The target is DJ-1 homolog C (DJ1C) from Arabidopsis thaliana, possibly a single domain of it. Its binding site is a patch of helices and loops, with a small contribution from a strand, where charged and hydrophobic side chains lie together.

Target sequence: KKVLVPIGYGTEEIEAVVLVDVLRRAGADVTVASVEQKLEVEGSSGTRLLADVLISKCADQVYDLVALPGGMPGAVRLRDCEILEKIMKRQAEDKRLYGAISMAPAITLLPWGLLTRKRTTGHPAFFGKLPTFWAVKTNIQISGELTTSRGPGTSFQFALSLAEQLF

Starting antibody Fv: VH: EVQLVQSGAEVKKPGASVKVSCKASGYTFTSYYIHWVRQAPGQGLEWIGGINPSSGYTFYRRKFQGRVTMTADTSTSTVYMELSSLRSEDTAVYYCAREPYYESGWDYWGQGTLVTVSS VL: DVQVTQSPSSLSASVGDRVTITCRSSISLLRKSGKTYLSWYLHKPGKAPQLLIYEVSNRFSGVPDRFSGSGSGTDFTLTISSLQPEDFATYYCQQYAEVAETFGQGTKVEIK

Predicted structure:
């Protein structure tokens, strides 16, 4: 099972590292890809993270799961990456699994149109940006191929839910 | 004095495998991607895939997925490309080339390795 | 895959001529970074390919100034201002904005 976890400047470290660690322990082939022009990125709390590769090398790979950490400005950096947007739209179009935690549902997925008619949750501070009829206040929300979660405190639950769906 | 030196020519039968080496010198091996490209007789350049030697991450062109394996040995500064289930259309000159992580073009290439697949 | 198409497939020219080769990409190669990911290579039989131009217009170290690149978005040009005997070769454009990093089909430049 192949998994993509993109990171950028200001990515929330807990959300990213927990995703990577849990999914790798479950047996997934996890790629950490930087959306910046370098492999080392600083997270939202100042932790330096080293990616496996730049996102430009990921465009032709088919992923069983693409999982988005949050963070500010991390979620914005992901939103503004054309290659990641292309990957995610292809993921959704092909009905393959994707997930977003914390700020990523509202900041990253919503502008891409990937929350249309999907029950979603997200970071409490950004919950009001989610489509009113479809927004729910659960720790984990699965809506078809999309899984969403609320923040660092639900990172393990989010990663474990994705692992269960992959295997 | 950046150099990429490849292993010598190979002749193989259909169904066999070939492993081509690319030994790097004159630079920090773990600071550059290594790509593999081939050129069949009368054809243009075709990208096969690449590897990040520092992480071991590989990225393959879809048509080669399942038949190609790339590995890196940092102790010898050498990248290997193995292509399995060879067919006559795999006859080509195979090149390695490096790309800096900041993506300013593929600046140095190996001399090429002819692989001939014939029955 | 991103398609890159070169024109012409071949040409004949005399020493001293100005030569122009074009390359067209199926998608824009400009990224939000402000960089455009198009390069040009020279390839002679029996030799390794050689990088000439990266990021559309930047000459690689040691490349003579008779080689220049230009273009934007989807349309790119390599120009050789005064063709020299050592310039007969096949020239390739390459997009490297994303994998599969694809090459044009090549332009063979022959000296008359």
């Amino acid at each position: 099972k192949k998994v993509l976890v993109p990171i950028g400047y200001g990515t929330e470290e807990i959300e990213a590292v927990v995703l990577v660690d849990v999914l790798r322990r479950a047996g997934a082939d996890v790629t950490v890809a930087s959306v910046e022009q370098k492999l080392e990125v600083e997270g939202s709390s100042g932790t330096r993270l080293l990616a496996d590769v730049l996102i430009s090398k990921c465009a032709d790979q088919v992923y069983d799961l693409v999982a988005l950490p949050g963070g500010m400005p991390g979620a914005v950096r992901l939103r503004d990456c054309e290659i990641l947007e292309k990957i995610m739209k292809r993921q959704a179009e092909d009905k393959r699994l994707y997930g977003a935690i914390s700020m990523a549902p509202a900041i990253t997925l919503l502008p891409w149109g990937l929350l249309t008619r999907k029950r979603t949750t997200g970071h409490p501070a950004f919950f009001g940006k989610l489509p009113t009829f479809w927004a729910v206040k659960t720790n984990i929300q699965i809506s078809g191929e999309l899984t969403t979660s609320r923040g660092p405190g639900t990172s393990f639950q989010f990663a474990l839910s994705l692992a269960e769906q992959l295997f | 004095e950046v150099q990429l030196v490849q292993s010598g020519a190979e002749v193989k039968k259909p169904g066999a495998s070939v492993k081509v080496s690319c030994k790097a010198s004159g630079y920090t091996f773990t600071s550059y991607y290594i790509h593999w490209v081939r050129q069949a007789p009368g054809q243009g350049l075709e990208w096969i895939g690449g590897i990040n030697p520092s992480s071991g991450y590989t990225f393959y062109r879809r048509k080669f997925q399942g038949r190609v394996t790339m590995t890196a040995d940092t102790s010898t500064s050498t990248v290997y490309m193995e292509l399995s289930s060879l067919r006559s259309e795999d006859t080509a000159v195979y090149y390695c080339a490096r790309e800096p992580y900041y993506e300013s073009g593929w600046d140095y290439w190996g001399q090429g390795t002819l692989v001939t697949v014939s029955s | 895959d991103v398609q890159v198409t070169q024109s012409p497939s071949s040409l004949s020219a005399s020493v001293g001529d100005r030569v122009t080769i074009t390359c067209r990409s199926s998608i824009s190669l400009l990224r939000k970074s402000g960089k455009t990911y198009l390069s040009w290579y020279l390839h002679k039989p029996g030799k390794a390919p050689q990088l000439l131009i990266y990021e559309v217009s930047n000459r690689f170290s040691g490349v003579p100034d008779r080689f220049s690149g230009s273009g934007s978005g989807t349309d790119f040009t390599l120009t050789i201002s005064s063709l020299q005997p050592e310039d007969f070769a096949t020239y390739y454009c390459q997009q490297y904005a994303e994998v599969a990093e694809t090459f044009g089909q090549g332009t063979k430049v022959e000296i008359k």

Binder residues carry H: or L: for the heavy or light chain, and target residues have no prefix. Numbering is sequential along each chain. All structures here are computed, and all binding effects are predicted from them rather than measured. Each candidate is built from, and compared with, the best design so far, called the template.

We begin with H:F59Y. Predicted outcome: a large loss of affinity. In CDR-H2, H:Phe59 rests against Val53 and Lys57. Tyrosine adds only a hydroxyl, yet the complex can no longer be modelled reliably. The site may lack room for that polar group, though no contacts confirm this.

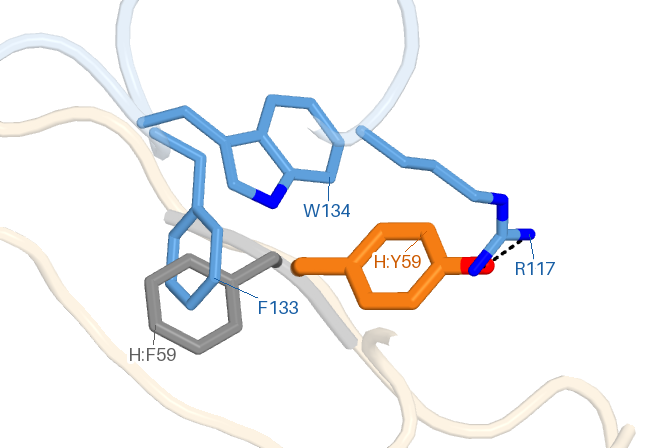
H:F59Y with target Arg117, Phe133 and Trp134, the old binder overlaid on the new pose; old side chains are gray, new ones orange and target residues blue. The close-ups each come from a single predicted structure, whose polar contacts are dashed; a bond that most other predictions lack is treated as absent in the text.

For the H:F59M/L:K32W variant, predicted binding deteriorates sharply. Methionine removes the ring beside Val53 and Lys57. Tryptophan replaces a CDR-L1 lysine that lies against Asp80 and Glu82 and hydrogen-bonds to Glu82 through its backbone. No trustworthy pose emerges, and the two effects cannot be separated.

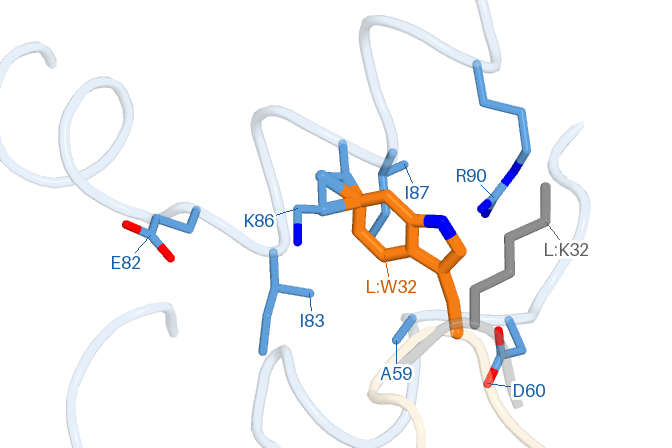
L:K32W with target residues including Glu82, Ile83 and Lys86, the old binder overlaid on the new pose.

If L:K32Y is made, binding is expected to be far poorer. The binder's placement is again uncertain, but this time one substitution is responsible. A flexible, positive side chain plausibly suits the acidic Asp80 and Glu82 better than a neutral ring does.

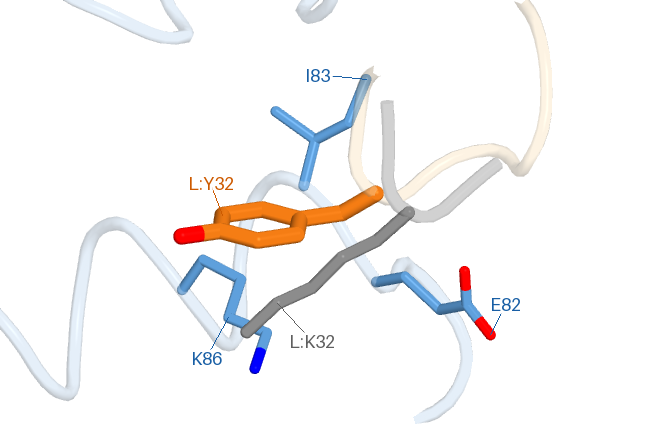
L:K32Y with target Glu82, Ile83 and Lys86, the old binder overlaid on the new pose.

In terms of predicted binding, L:K32W/L:E98D is a long step backward. Besides losing the lysine, it shortens L:Glu98 in CDR-L3, which touches Ala59 and forms a salt bridge with Lys86. Without a dependable pose, the aspartate's role is unclear, but every candidate with an aromatic residue at L:32 fares badly.

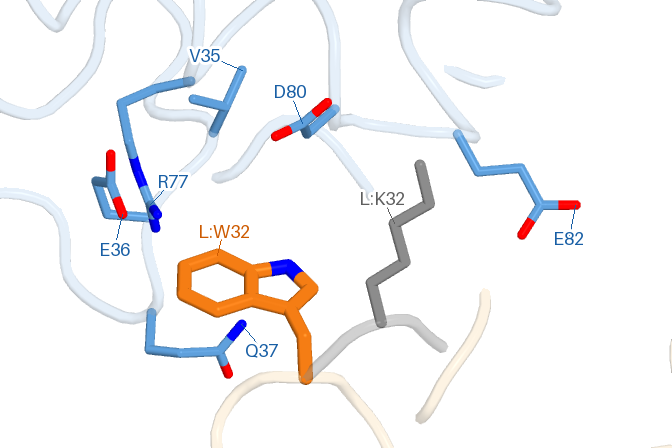
L:K32W with target residues including Gln37, Asp80 and Glu82.

When it comes to L:I27E, modelled binding gets better. L:Ile27 in CDR-L1 has no lasting contact with the target, whereas glutamate forms a salt bridge with Lys86. That pairing apparently outweighs a new approach of the positive L:Arg31 to the same lysine. This candidate becomes the template.

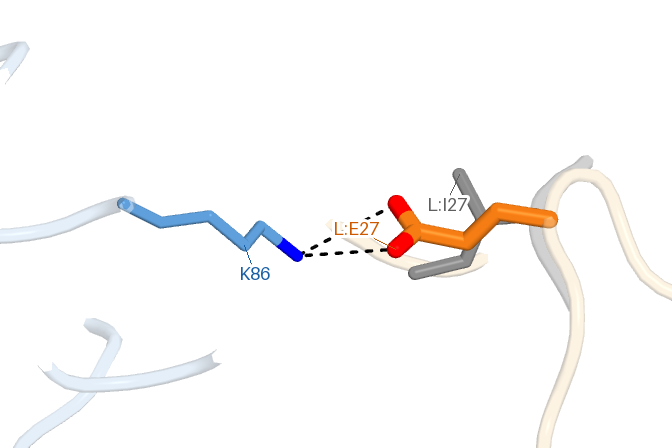
L:I27E with target Lys86.

The predicted effect of L:A97Y is favorable. The small L:Ala97 in CDR-L3 only grazes Ser56 and Ile83, while tyrosine packs against Ile83, probably covering hydrophobic surface that alanine leaves open. L:Glu98 loses its own contact with Ile83, but L:Lys32 gains a salt bridge with Asp80, and L:Arg31 no longer crowds Lys86. The substitution is kept.

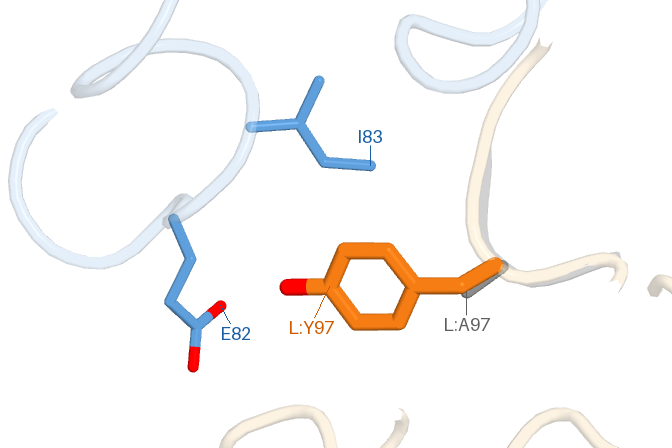
L:A97Y with target Glu82 and Ile83.

Next is L:V99T/L:A100P, in CDR-L3. Predicted outcome: a gain of affinity. Threonine keeps valine's backbone hydrogen bond with Ser56 and its packing against Lys57. Similar in shape but bearing a hydroxyl, it adds hydrogen bonds to the backbone of Ser56, Lys57, Ala59 and Asp60. Proline settles against Asp60, which alanine only brushes, and may stiffen the loop. H:Arg62 loses its hydrogen bond to the Asp60 backbone. Both substitutions enter the template, their separate contributions unknown.

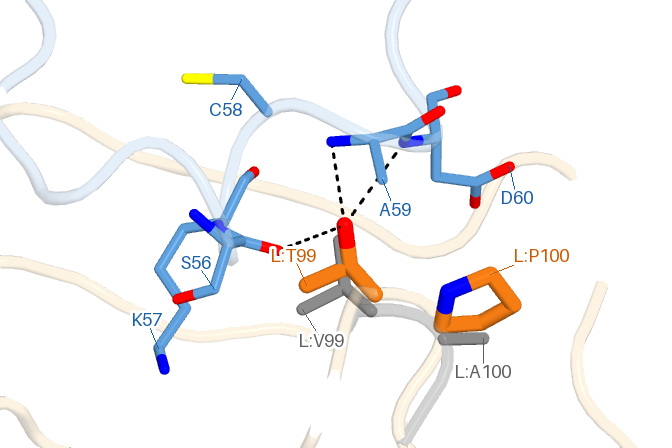
L:V99T/L:A100P with target Ser56 through Asp60.

For the H:E103D/L:R31H variant, computed binding deteriorates. H:Glu103 in CDR-H3 lies against Leu54, hydrogen-bonds to Ser56 and forms a salt bridge with Lys57; here the shorter aspartate holds none of these. In CDR-L1, histidine meets Gln37 in place of arginine's slight contacts with Ser56, Glu82 and Ile83, and neighboring L:Lys32 lets go of Asp80 and Glu82. Either disruption could account for the loss, and the template stands.

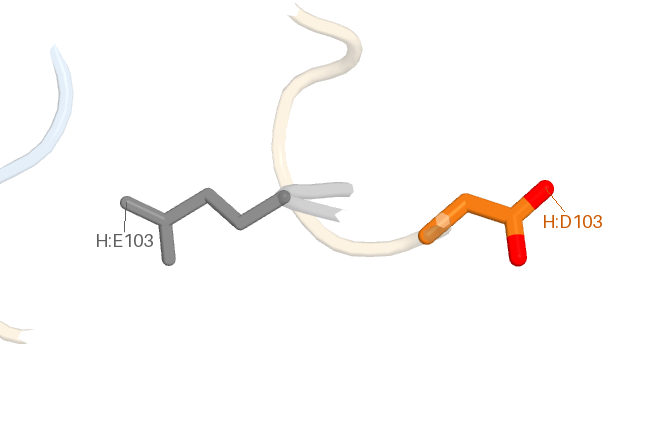
H:E103D, the old binder overlaid on the new pose, with no target residue near enough to draw.

If H:E99P/H:E103R is made, binding is expected to be much poorer. Both CDR-H3 glutamates form salt bridges with Lys57. Proline removes one charge and constrains the backbone, while arginine reverses the other. No reliable complex results, plausibly because Lys57 would now face repulsion in place of attraction.

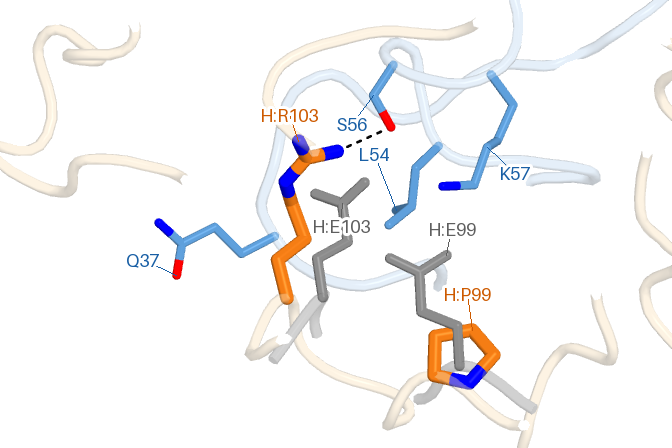
H:E99P/H:E103R with target Gln37, Leu54, Ser56 and Lys57.

In terms of predicted binding, H:S55Y/H:Y102L is neither a clear gain nor a clear loss. H:Ser55 in CDR-H2 touches Asp52 and hydrogen-bonds to its backbone, whereas tyrosine finds no stable partner. At H:102 in CDR-H3, leucine skims Gln37 just as tyrosine does. Meanwhile, H:Tyr57 trades packing against Thr31 and Val53 for hydrogen bonds to Arg24 and the Val30 backbone. Gains and losses may cancel, and the template is unchanged.

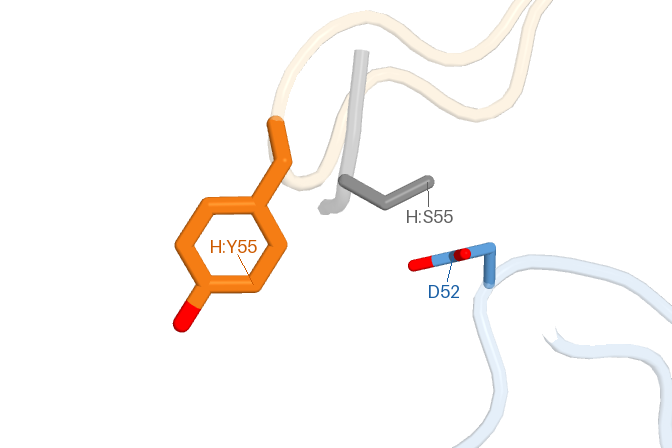
H:S55Y with target Asp52.

When it comes to L:R31T/L:T99V, modelled binding gets much worse. Restoring valine removes the hydroxyl's hydrogen bonds to the target backbone. Threonine at L:31 retains only a faint contact with Glu82. The salt bridge from L:Lys32 to Asp80 and the packing of L:Tyr97 against Ile83 also disappear. This fits an important role for L:Thr99, although losing the arginine may contribute. Neither substitution is kept.

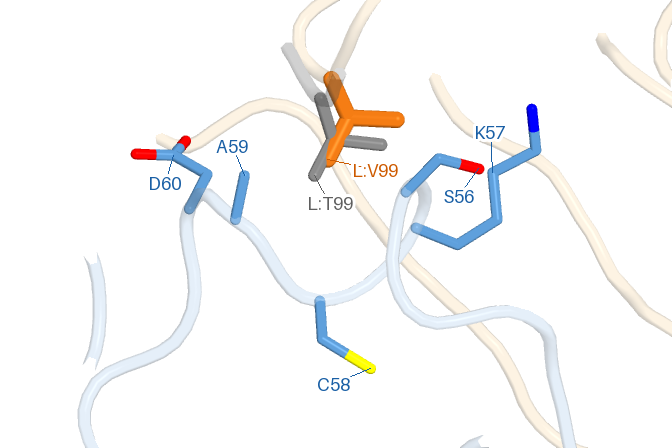
L:T99V with target Ser56 through Asp60.

The predicted effect of H:E103D/L:E101Y is favorable. In CDR-L3, L:Glu101 gives up its salt bridge with Lys57, and the tyrosine instead packs along that lysine and hydrogen-bonds to both it and Ser56. H:Asp103 loses glutamate's contact with Leu54, but keeps the bonds to Ser56 and Lys57 and adds packing and hydrogen bonds with Gln37. The same aspartate makes no stable contact when paired with L:R31H, so its value seems to depend on its surroundings. Both substitutions join the template.

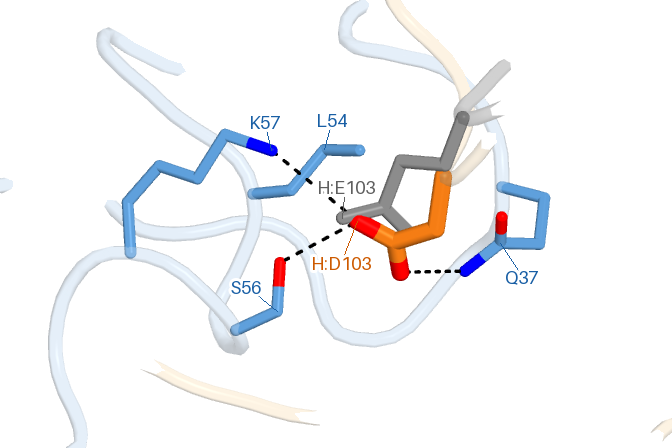
H:E103D with target Gln37, Leu54, Ser56 and Lys57.

Next is H:Y57N/L:Y97V. Predicted outcome: a slight loss of affinity. Asparagine in CDR-H2 preserves the hydrogen bond to Thr31 and the contacts with Asp52 and Val53, but no longer packs against Thr31. Valine at L:97 scarcely reaches Ile83. The smaller side chains probably cover less surface, with renewed contact between H:Ser55 and Asp52 perhaps softening the cost. The template stays.

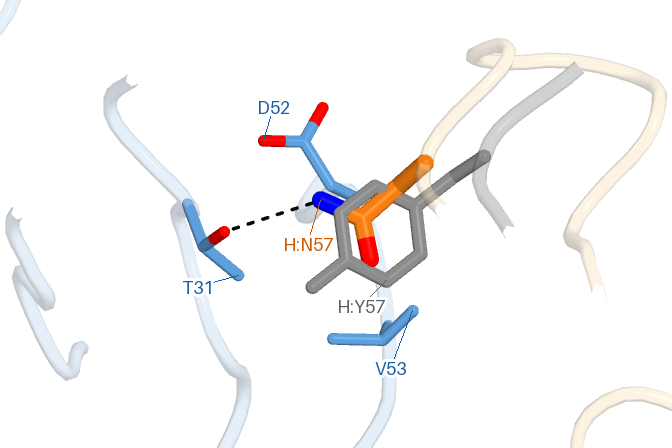
H:Y57N with target Thr31, Asp52 and Val53.

For the H:Y33E variant, predicted binding deteriorates. H:Tyr33 in CDR-H1 lies across Val53, Leu54 and Lys57 and hydrogen-bonds to the Leu54 backbone. Glutamate replaces all this with a salt bridge to Lys57, while H:Asn52 loses its bond to Asp52 and H:Phe59 its contact with Val53. Another charge pair appears to be a poor exchange for a well-seated ring.

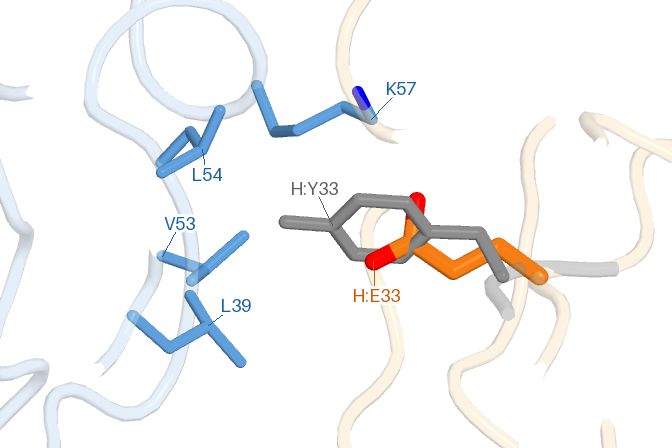
H:Y33E with target Leu39, Val53, Leu54 and Lys57.

The best design is therefore H:E103D/L:I27E/L:A97Y/L:V99T/L:A100P/L:E101Y. Its interface is modelled with confidence, and it is predicted to bind far better than the starting Fv.

Final sequence: VH: EVQLVQSGAEVKKPGASVKVSCKASGYTFTSYYIHWVRQAPGQGLEWIGGINPSSGYTFYRRKFQGRVTMTADTSTSTVYMELSSLRSEDTAVYYCAREPYYDSGWDYWGQGTLVTVSS VL: DVQVTQSPSSLSASVGDRVTITCRSSESLLRKSGKTYLSWYLHKPGKAPQLLIYEVSNRFSGVPDRFSGSGSGTDFTLTISSLQPEDFATYYCQQYYETPYTFGQGTKVEIK

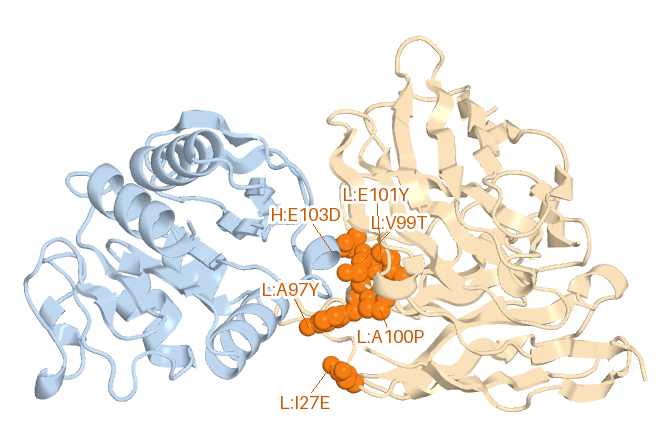
The final complex, with the target pale blue, the binder pale orange and side chains that differ from the start as orange spheres.

The predictions favor a binder that surrounds Lys57 with both acids and rings: carboxylates at H:99 and H:103, and aromatic side chains at H:33, H:59 and L:101. The heavy-chain rings, joined by H:Tyr57, also cover Val53. Along Ser56 to Asp60, they favor a small hydroxyl-bearing residue at L:99, together with proline at L:100. The helical stretch from Asp80 to Lys86 is best matched residue by residue, with lysine at L:32 for Asp80 and Glu82, a large ring at L:97 for Ile83, and glutamates at L:27 and L:98 for Lys86.

The same predictions argue against an aromatic residue at L:32, an added hydroxyl at H:59, trading the H:33 ring for an acid, or stripping the negative charges from H:99 and H:103 together.